Designing a minibinder for trans-aconitate 2-methyltransferase

The binder covers a surface of helices, loops and an exposed strand edge on its target, trans-aconitate 2-methyltransferase from Nitrososphaerota. It has 63 residues and starts with three helices and a short strand that pairs with that edge. All structures and binding outcomes here are computed predictions, not measurements.

Target sequence: MDKVRKTFDSWAQSGRAELMEVEHGKNVSKFLNTISFDKPFSFLDVGCGNGWVVRNIAKESNCKKAIGIDKSKKMIIQAKKKKDSKKEEFVHTDIESWKYRGKFDFIFSMEALYYSDSIEKALKRIYKLLKPGGQFFLWN

Starting binder: MKKKYEEADEILKEIFKNLLHLFRNNPDFTAETFLKKYKEFKKVIESMSEEELKKLKVIDFDN

Backbone model:
């Protein structure tokens, strides 16, 4: 009888993005302040949840585009509702199959890659999406 | 060669800490999943060139 567990898991998943934003917002802001944004840049968040990292990055004056992708349609719907800048874009997809033709100066992923079907394929795709001199930040 | 292995080891130590945090704080993240995901990361990280390793920064949840 797993109805109770499924209900708890659903509640945990539905609130997890807001919990991560609250619990990690200070530390993520501190980390982001160590990055130099003194040139125009593009940013990708793999596993963006409700889009809170993307929204913060989009506030940087030099941000040209900040994209969030997530496997959860529910999360992307929330991210689009919370969107407050035209620099922000949210896509319901996974990193392994995403057909994107551009590249990014910075790619960020927090607590998302361990859900991948293949970490090898996910990382391979991420590295293809990095510009020369780009950086990938992994926060599992 | 020595520097590459040290760099990969440092990254893998941080990945291990990250996965351990998930195991301790997520009831759906089993010991079997922990080991499987760590082995997947290890295989990929150990296959990376020095240039690829320099592009990757693993961040600690705990500060």
């Amino acid at each position: 009888m797993d109805k109770v567990r499924k209900t708890f898991d659903s509640w945990a998943q539905s609130g997890r993005a807001e919990l991560m934003e609250v619990e990690h917002g200070k530390n993520v802001s501190k980390f982001l302040n160590t990055i130099s944004f003194d040139k125009p840049f593009s940013f990708l968040d793999v596993g963006c949840g409700n889009g809170w990292v993307v929204r913060n990055i989009a506030k940087e004056s030099n941000c040209k585009k900040a994209i969030g992708i997530d496997k959860s349609k529910k999360m992307i719907i929330q991210a689009k509702k919370k969107k407050d800048s035209k620099k922000e874009e949210f896509v319901h997809t996974d990193i392994e199959s995403w057909k994107y033709r551009g590249k990014f100066d910075f790619i960020f992923s927090m607590e998302a890659l361990y859900y991948s079907d293949s970490i090898e394929k996910a990382l391979k795709r991420i590295y293809k999406l990095l510009k020369p001199g780009g950086q990938f930040f992994l926060w599992n | 060669m020595k520097k590459k292995y040290e760099e990969a080891d440092e990254i893998l130590k941080e990945i291990f800490k990250n996965l351990l945090h998930l195991f301790r704080n997520n009831p759906d993240f089993t010991a079997e999943t922990f080991l499987k995901k760590y082995k997947e990361f290890k295989k990929v990280i150990e296959s990376m060139s020095e240039e690829e390793l320099k592009k990757l920064k693993v961040i600690d949840f705990d500060n």

Every change is in the binder, and target residues are identified as such. Each mutant is made from and compared with the incumbent, the best design so far, and its changes are carried forward only if predicted binding improves.

Mutant 1. Will Ile15→Lys + Lys57→Leu let the binder engage the target more strongly? Result: No, far less strongly, by prediction. Ile15 in helix 1 grazes target Leu138 and Asn140, while Lys57 pairs with the target strand and leans on its Phe137. The mutant has no reliable docked position, so contacts cannot show which change is responsible.

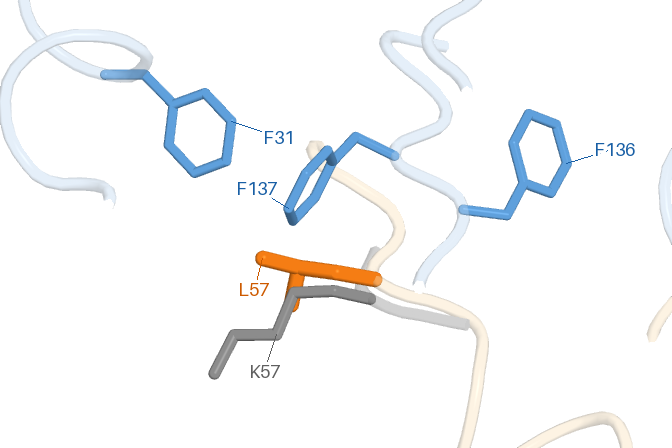
Lys57→Leu near target Phe31, Phe136 and Phe137, with the old side chain gray, the new one orange and target residues blue. Only one of the repeated predictions is pictured each time, with dashes for its possible hydrogen bonds; the discussion ignores those that don't recur across predictions.

Mutant 2. In the model, does Glu40→Arg + Phe41→Ala tighten or loosen the complex? Result: It loosens the modelled complex greatly. In helix 2, Glu40 hydrogen-bonds to the backbone of target Ile119, and Phe41 rests against target Ile119, Leu123 and Leu138. The mutant cannot be placed with confidence, perhaps because alanine leaves that hydrophobic patch uncovered, though the charge reversal may contribute.

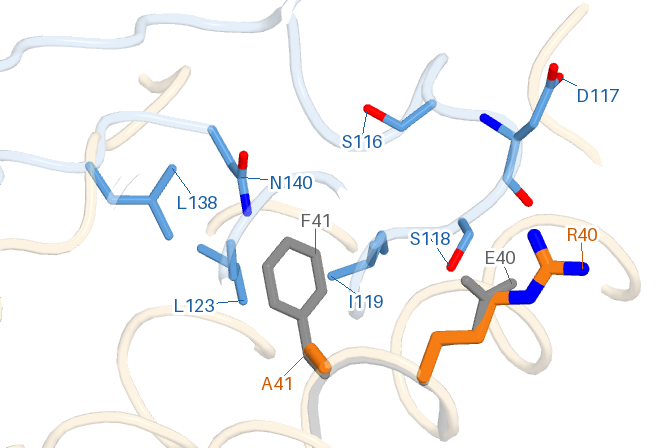
Glu40→Arg + Phe41→Ala laid onto the incumbent's pose, with target Ile119, Leu123 and Leu138.

Mutant 3. Does Asp28→Tyr + Phe61→Glu weaken or strengthen the binder's grip? Result: Neither, the predicted grip is essentially unchanged. Loop residue 28, previously without a steady partner, just brushes target Thr7. In the tail, Glu61 keeps phenylalanine's contact with target Trp139 and hydrogen-bonds to it and to target His24 and Asn27, possibly compensating for the lost ring.

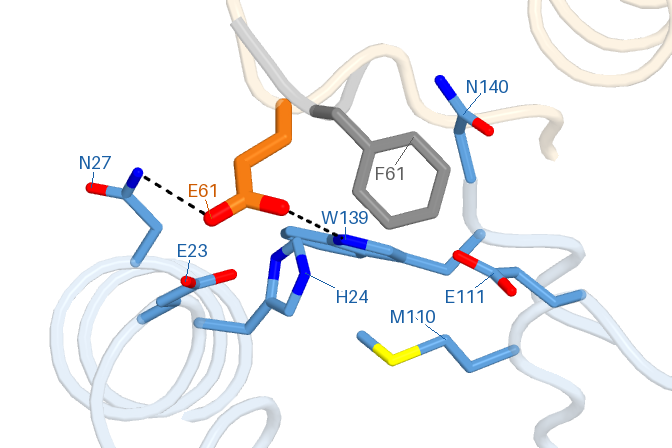
Phe61→Glu with target His24, Asn27 and Trp139.

Mutant 4. Is Leu22→Val + Lys37→Asn expected to keep, gain or lose binding? Result: It is expected to keep it. Val22 in helix 1 still touches target Tyr114. Asn37 in helix 2 retains lysine's contact with target Ile119 and its hydrogen bond to the target backbone at Tyr114, though not at Ser116. Shorter side chains apparently suffice.

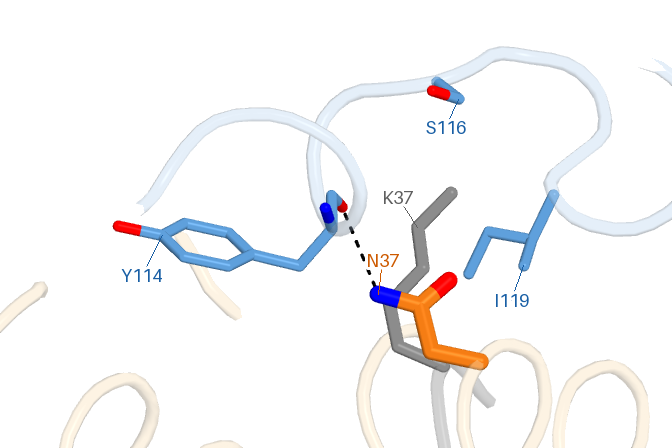
Lys37→Asn with target Tyr114, Ser116 and Ile119.

Mutant 5. Is Lys57→Gln + Val58→Ala worth pursuing for binding? Result: No, it is predicted to bind worse. Gln57 preserves the strand's backbone hydrogen bonds to target Phe136 and Leu138, but Ala58 scarcely reaches that leucine, against which valine sits. Thinner hydrophobic packing is the likelier cause, although the changes are not separated.

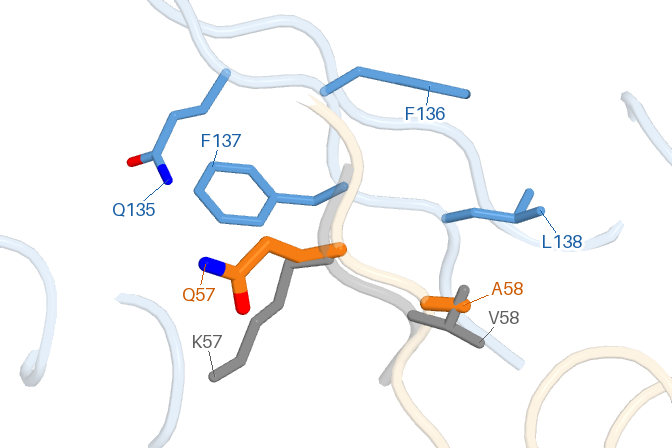
Lys57→Gln + Val58→Ala beside target Phe136, Phe137 and Leu138.

Mutant 6. Will Glu52→Tyr + Asn63→Asp make the binder engage more strongly? Result: No, less strongly in the prediction. Residue 52 in helix 3 still lies against target Tyr127, but its backbone no longer hydrogen-bonds to it. The terminal residue, previously free, skims target Lys30. Binder Phe41 also loses target Leu123, suggesting a less snug fit.

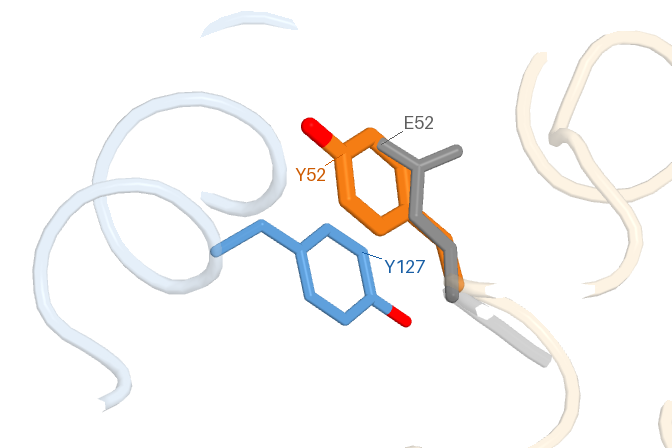
Glu52→Tyr beside target Tyr127.

Mutant 7. Does Phe29→Lys + Phe41→Leu tighten or loosen the modelled complex? Result: It loosens the modelled complex. Loop residue 29 shifts from target Tyr114 to Tyr115. Leu41 holds target Ile119 but loses target Leu123 and Leu138. Leucine may be too small to span this patch, although the new lysine could share the blame.

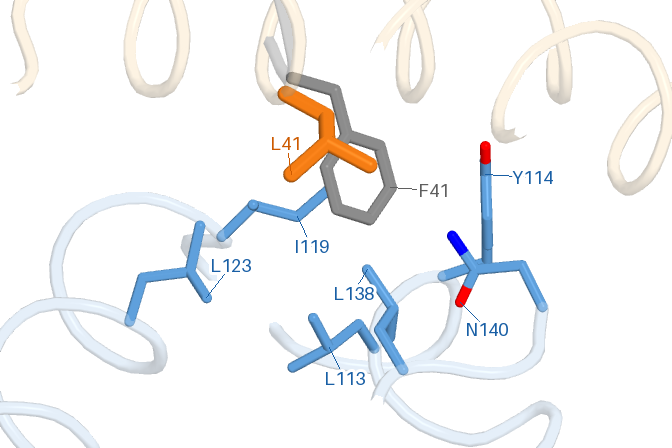
Phe41→Leu with target Ile119, Leu123 and Leu138.

Mutant 8. Does Lys57→Glu + Phe61→Lys weaken or strengthen the hold on the target? Result: Neither, the computed hold is about the same. Strand pairing survives the charge reversal at 57, as befits bonds made by the backbone. Lys61 trades phenylalanine's contact with target Trp139 for target His24 and Asn140, plus a salt bridge to target Glu111.

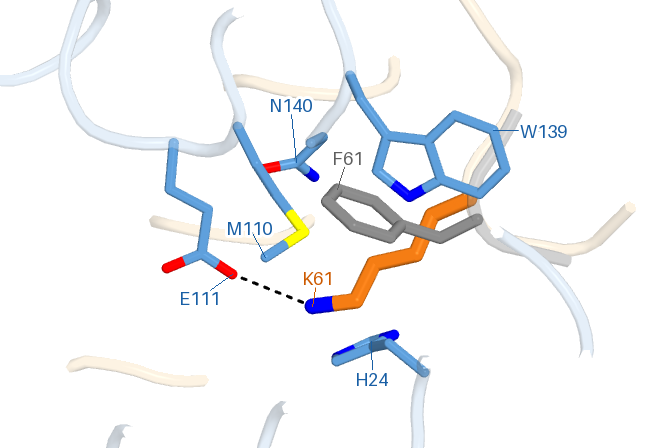
Phe61→Lys with target His24, Glu111, Trp139 and Asn140.

Mutant 9. Should Asp28→Asn + Glu40→Asp keep, gain or lose binding? Result: It is predicted to keep it. Residue 28 has no lasting contact before or after. The shorter Asp40 gives up the hydrogen bond to the backbone of target Ile119 while still touching that residue, so the bond seems dispensable.

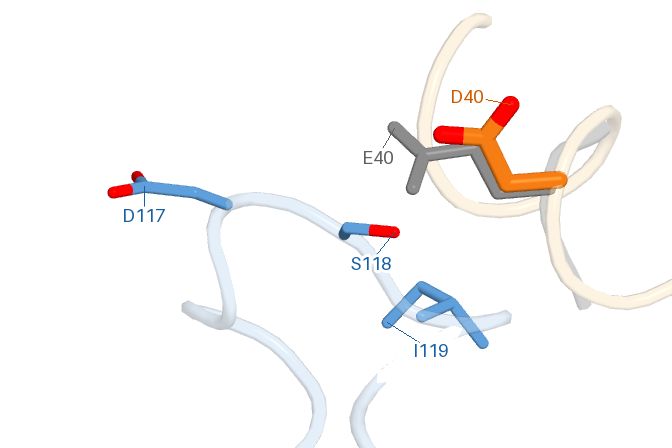
Glu40→Asp near target Asp117, Ser118 and Ile119.

Mutant 10. For binding, is Ile15→Leu + Leu56→Ala worth taking further? Result: No, predicted binding is far worse. Ile15 only lightly meets the target, whereas Leu56 in the strand presses against target Phe136. No dependable complex emerges for the mutant. Trimming Leu56 plausibly removes a hydrophobic anchor, but an effect at 15 cannot be excluded.

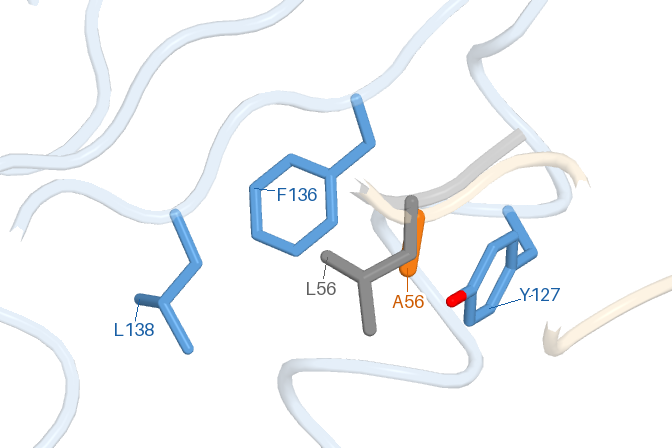
Leu56→Ala with target Tyr127, Phe136 and Leu138.

Mutant 11. Will Phe29→Met + Ile59→Val let the binder engage more strongly? Result: No, about as strongly in the model. Methionine takes over the ring's contact with target Tyr114. Just beyond the strand, Val59 loses target Phe137 but keeps target Phe31 and Trp139 and the backbone bond to target Leu138. Both hydrophobic replacements appear adequate.

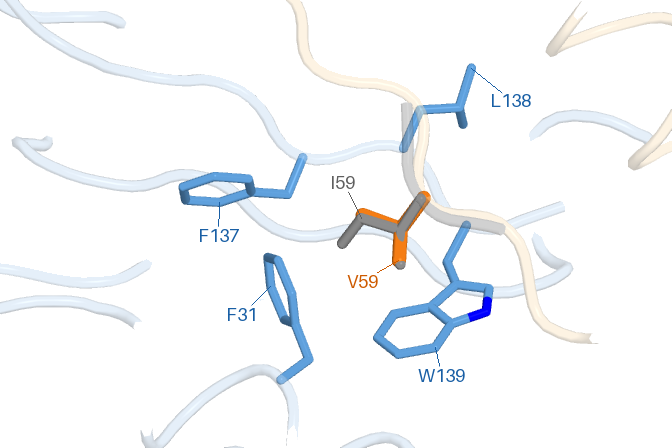
Ile59→Val with target Phe31, Phe137 and Trp139.

Mutant 12. In the model, does Lys57→Phe + Phe61→Trp tighten or loosen the complex? Result: Neither; the modelled complex is about as tight. Phe57 keeps the strand pairing and adds target Gln135. Trp61 reaches beyond target Trp139 to target His24, Met110, Glu111 and Asn140, hydrogen-bonding to the last one's backbone. The contacts do not explain why this broader coverage brings no gain.

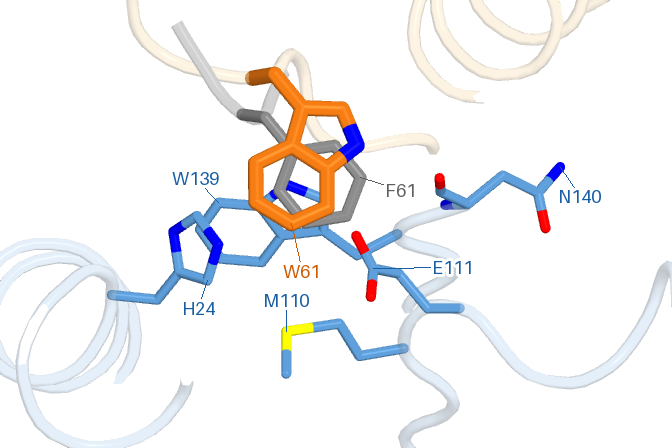
Phe61→Trp with target His24, Met110, Glu111 and Trp139.

Mutant 13. Does Phe41→Val + Leu56→Ile weaken or strengthen the grip? Result: It weakens the predicted grip. Ile56 still meets target Phe136, but Val41 retains only target Ile119 from the ring's patch. Binder Met48 and Glu52 also lose interactions with target Tyr127. A small residue at 41 is again the suspect, though not tested alone.

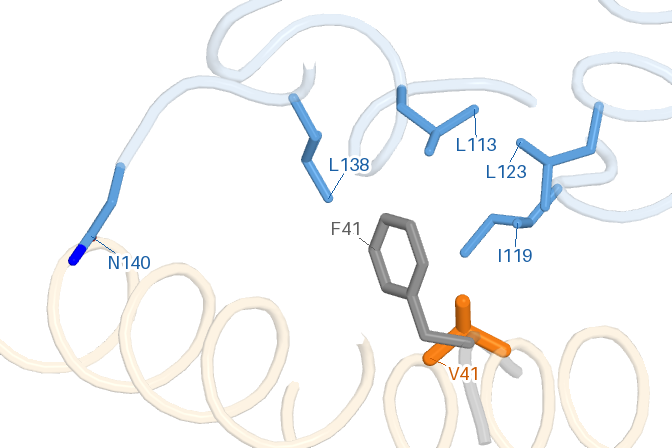
Phe41→Val with target Ile119, Leu123 and Leu138.

Mutant 14. Is His21→Tyr + Asn26→Arg expected to keep, gain or lose binding? Result: It is expected to gain binding, and becomes the incumbent. His21 in helix 1 has no stable contact, and loop residue Asn26 hardly reaches target Tyr115. Tyr21 now hydrogen-bonds to target Glu23 and lies against target His24 and Trp139. Arg26 forms salt bridges with target Glu23 and Glu111, despite the nearby positive charge of target Arg16. Engaging this acidic patch probably explains the gain, through either change or both.

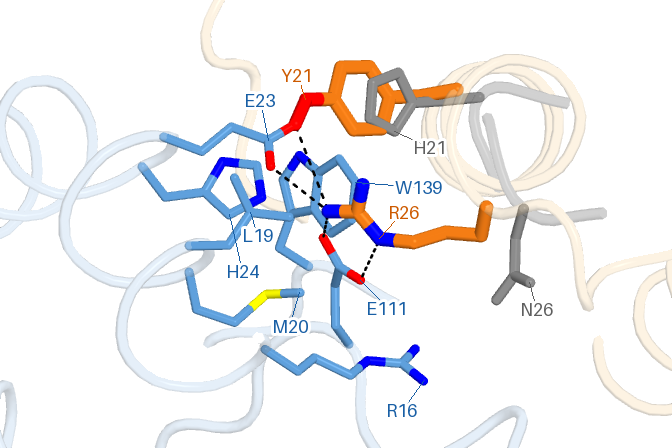
His21→Tyr + Asn26→Arg with target Arg16, Glu23, His24, Glu111 and Trp139.

Mutant 15. Is Met48→Ile + Ile59→Gly worth pursuing? Result: Not for binding, which is predicted to be about unchanged. Loop residue 48 stays against target Tyr127. Gly59 sheds isoleucine's packing, including that with target Phe31, Phe108, Phe137 and Trp139, yet keeps the backbone bond to target Leu138 and adds one to target Asn140. The backbone may matter more here than the side chain.

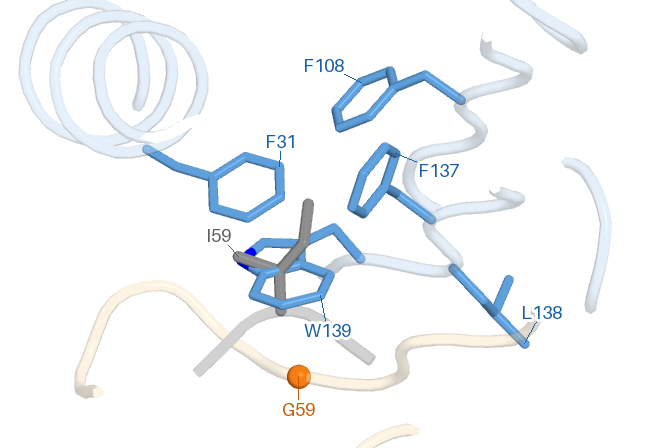
Ile59→Gly with target Phe31, Phe108, Phe137 and Trp139.

Mutant 16. Will Val44→Pro + Val58→Thr let the binder engage more strongly? Result: No, predicted engagement is much weaker. Val44 in helix 2 nestles against target Glu120 and Leu123, and Val58 belongs to the strand. The mutant finds no convincing placement. Proline may disrupt the helix, and threonine may be too polar beside target Leu138.

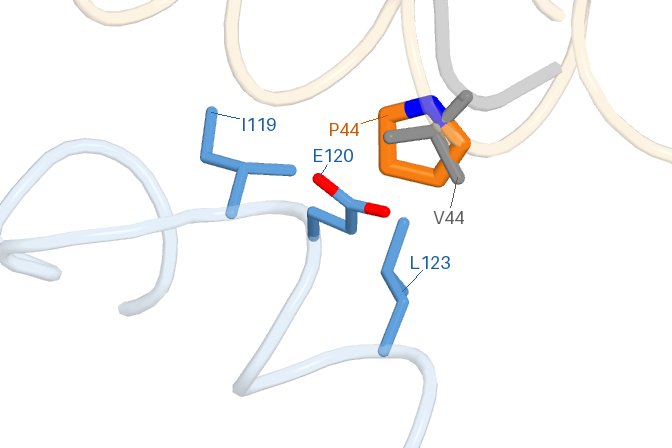
Val44→Pro laid onto the incumbent's pose, with target Ile119, Glu120 and Leu123.

Mutant 17. Does Phe29→Val + Phe41→Tyr tighten or loosen the modelled complex? Result: It tightens the modelled complex, and these changes join Tyr21 and Arg26 in the incumbent. Val29 maintains contact with target Tyr114. Before the change, Phe41 touches target Leu113, Ile119 and Asn140; Tyr41 covers target Ile119, Leu123, Leu138 and Asn140, hydrogen-bonding to the last. A ring with a polar tip seems to suit this site, though Val29 may also help.

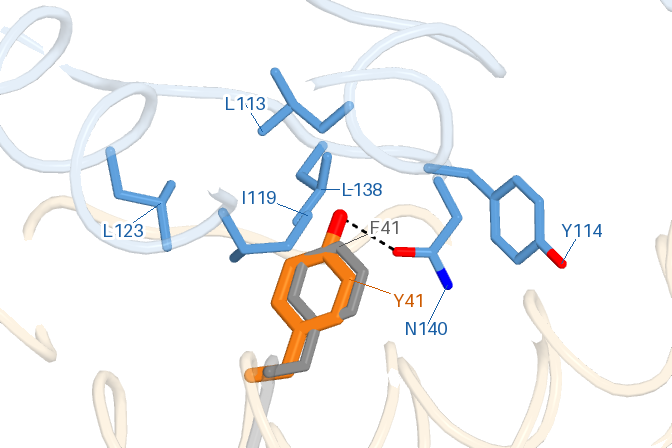
Phe41→Tyr with target Ile119, Leu123, Leu138 and Asn140.

Mutant 18. Does Arg26→Ile + Ile59→Tyr weaken or strengthen the binder's grip? Result: It sharply weakens the predicted grip. Ile26 forfeits the salt bridges to target Glu23 and Glu111, meeting target Val4 and Thr7 instead, and binder Tyr21 loses its hydrogen bond. Tyr59 keeps its backbone pairing but packs only against target Phe31 and Phe137. Both lost charge pairing and excess bulk at 59 are plausible causes.

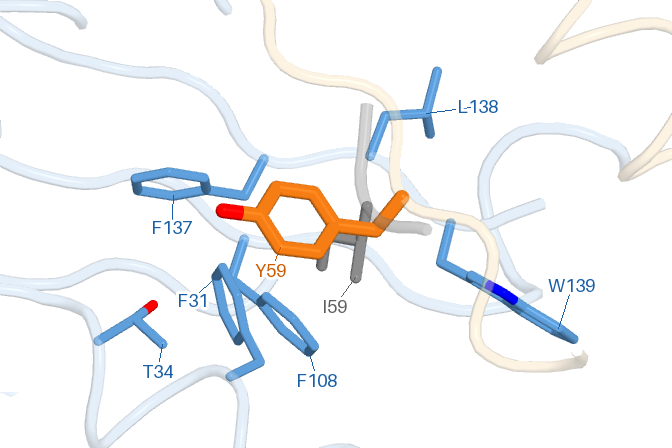
Ile59→Tyr with target Phe31, Phe108, Phe137 and Trp139.

Mutant 19. Is Met48→Phe + Lys55→Arg likely to keep, gain or lose binding? Result: It is predicted to keep it. Phe48 rests on target Tyr127, as methionine does. In helix 3, Arg55 loses lysine's contact with that tyrosine, keeps target Leu130 and Phe136, and adds hydrogen bonds with target Lys131, Gly134 and Gln135. The exchange apparently balances out.

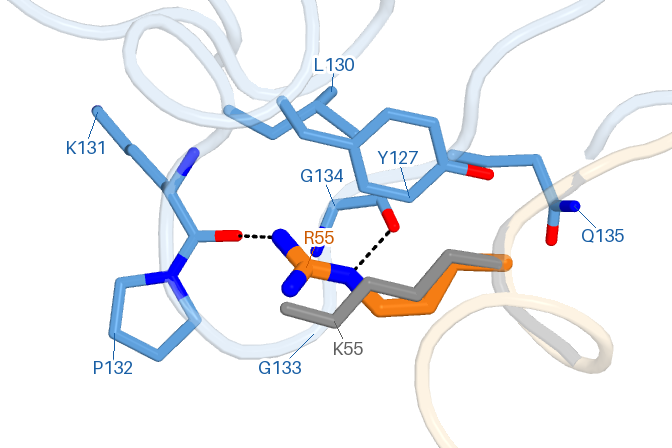
Lys55→Arg with target Tyr127, Leu130, Lys131, Gly134 and Gln135.

The best design overall carries His21→Tyr + Asn26→Arg + Phe29→Val + Phe41→Tyr. It is predicted to bind far better than the starting binder, with a confidently modelled interface.

Final binder: MKKKYEEADEILKEIFKNLLYLFRNRPDVTAETFLKKYKEYKKVIESMSEEELKKLKVIDFDN

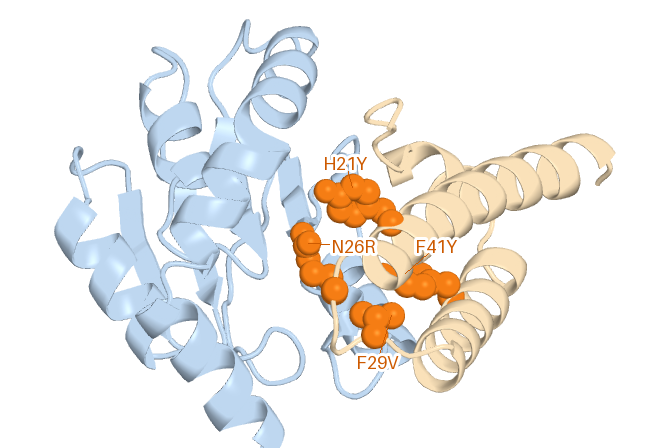
The final complex, with the target pale blue, the binder pale orange and side chains that differ from the start as orange spheres.

What does this target want from a binder? Because the changes come in pairs, preferences at single positions are inferences. The predictions favor an aromatic residue at binder position 41, best as tyrosine alongside Val29, over target Ile119, Leu123 and Leu138. They also favor Tyr21 with a positive Arg26 at the acidic patch of target Glu23 and Glu111. The binder strand should pair with target Phe136 and Leu138, supported by hydrophobic Leu56 and Val58, with Ile15 and Val44 retained in the helices.

The predictions leave more freedom at binder positions 28, 48, 57 and 61, and allow smaller residues at 59. They disfavor mutants that shrink 41, cut 56 or 58 to alanine, put proline in helix 2, combine Tyr52 with Asp63, or remove the charge at 26 while enlarging 59.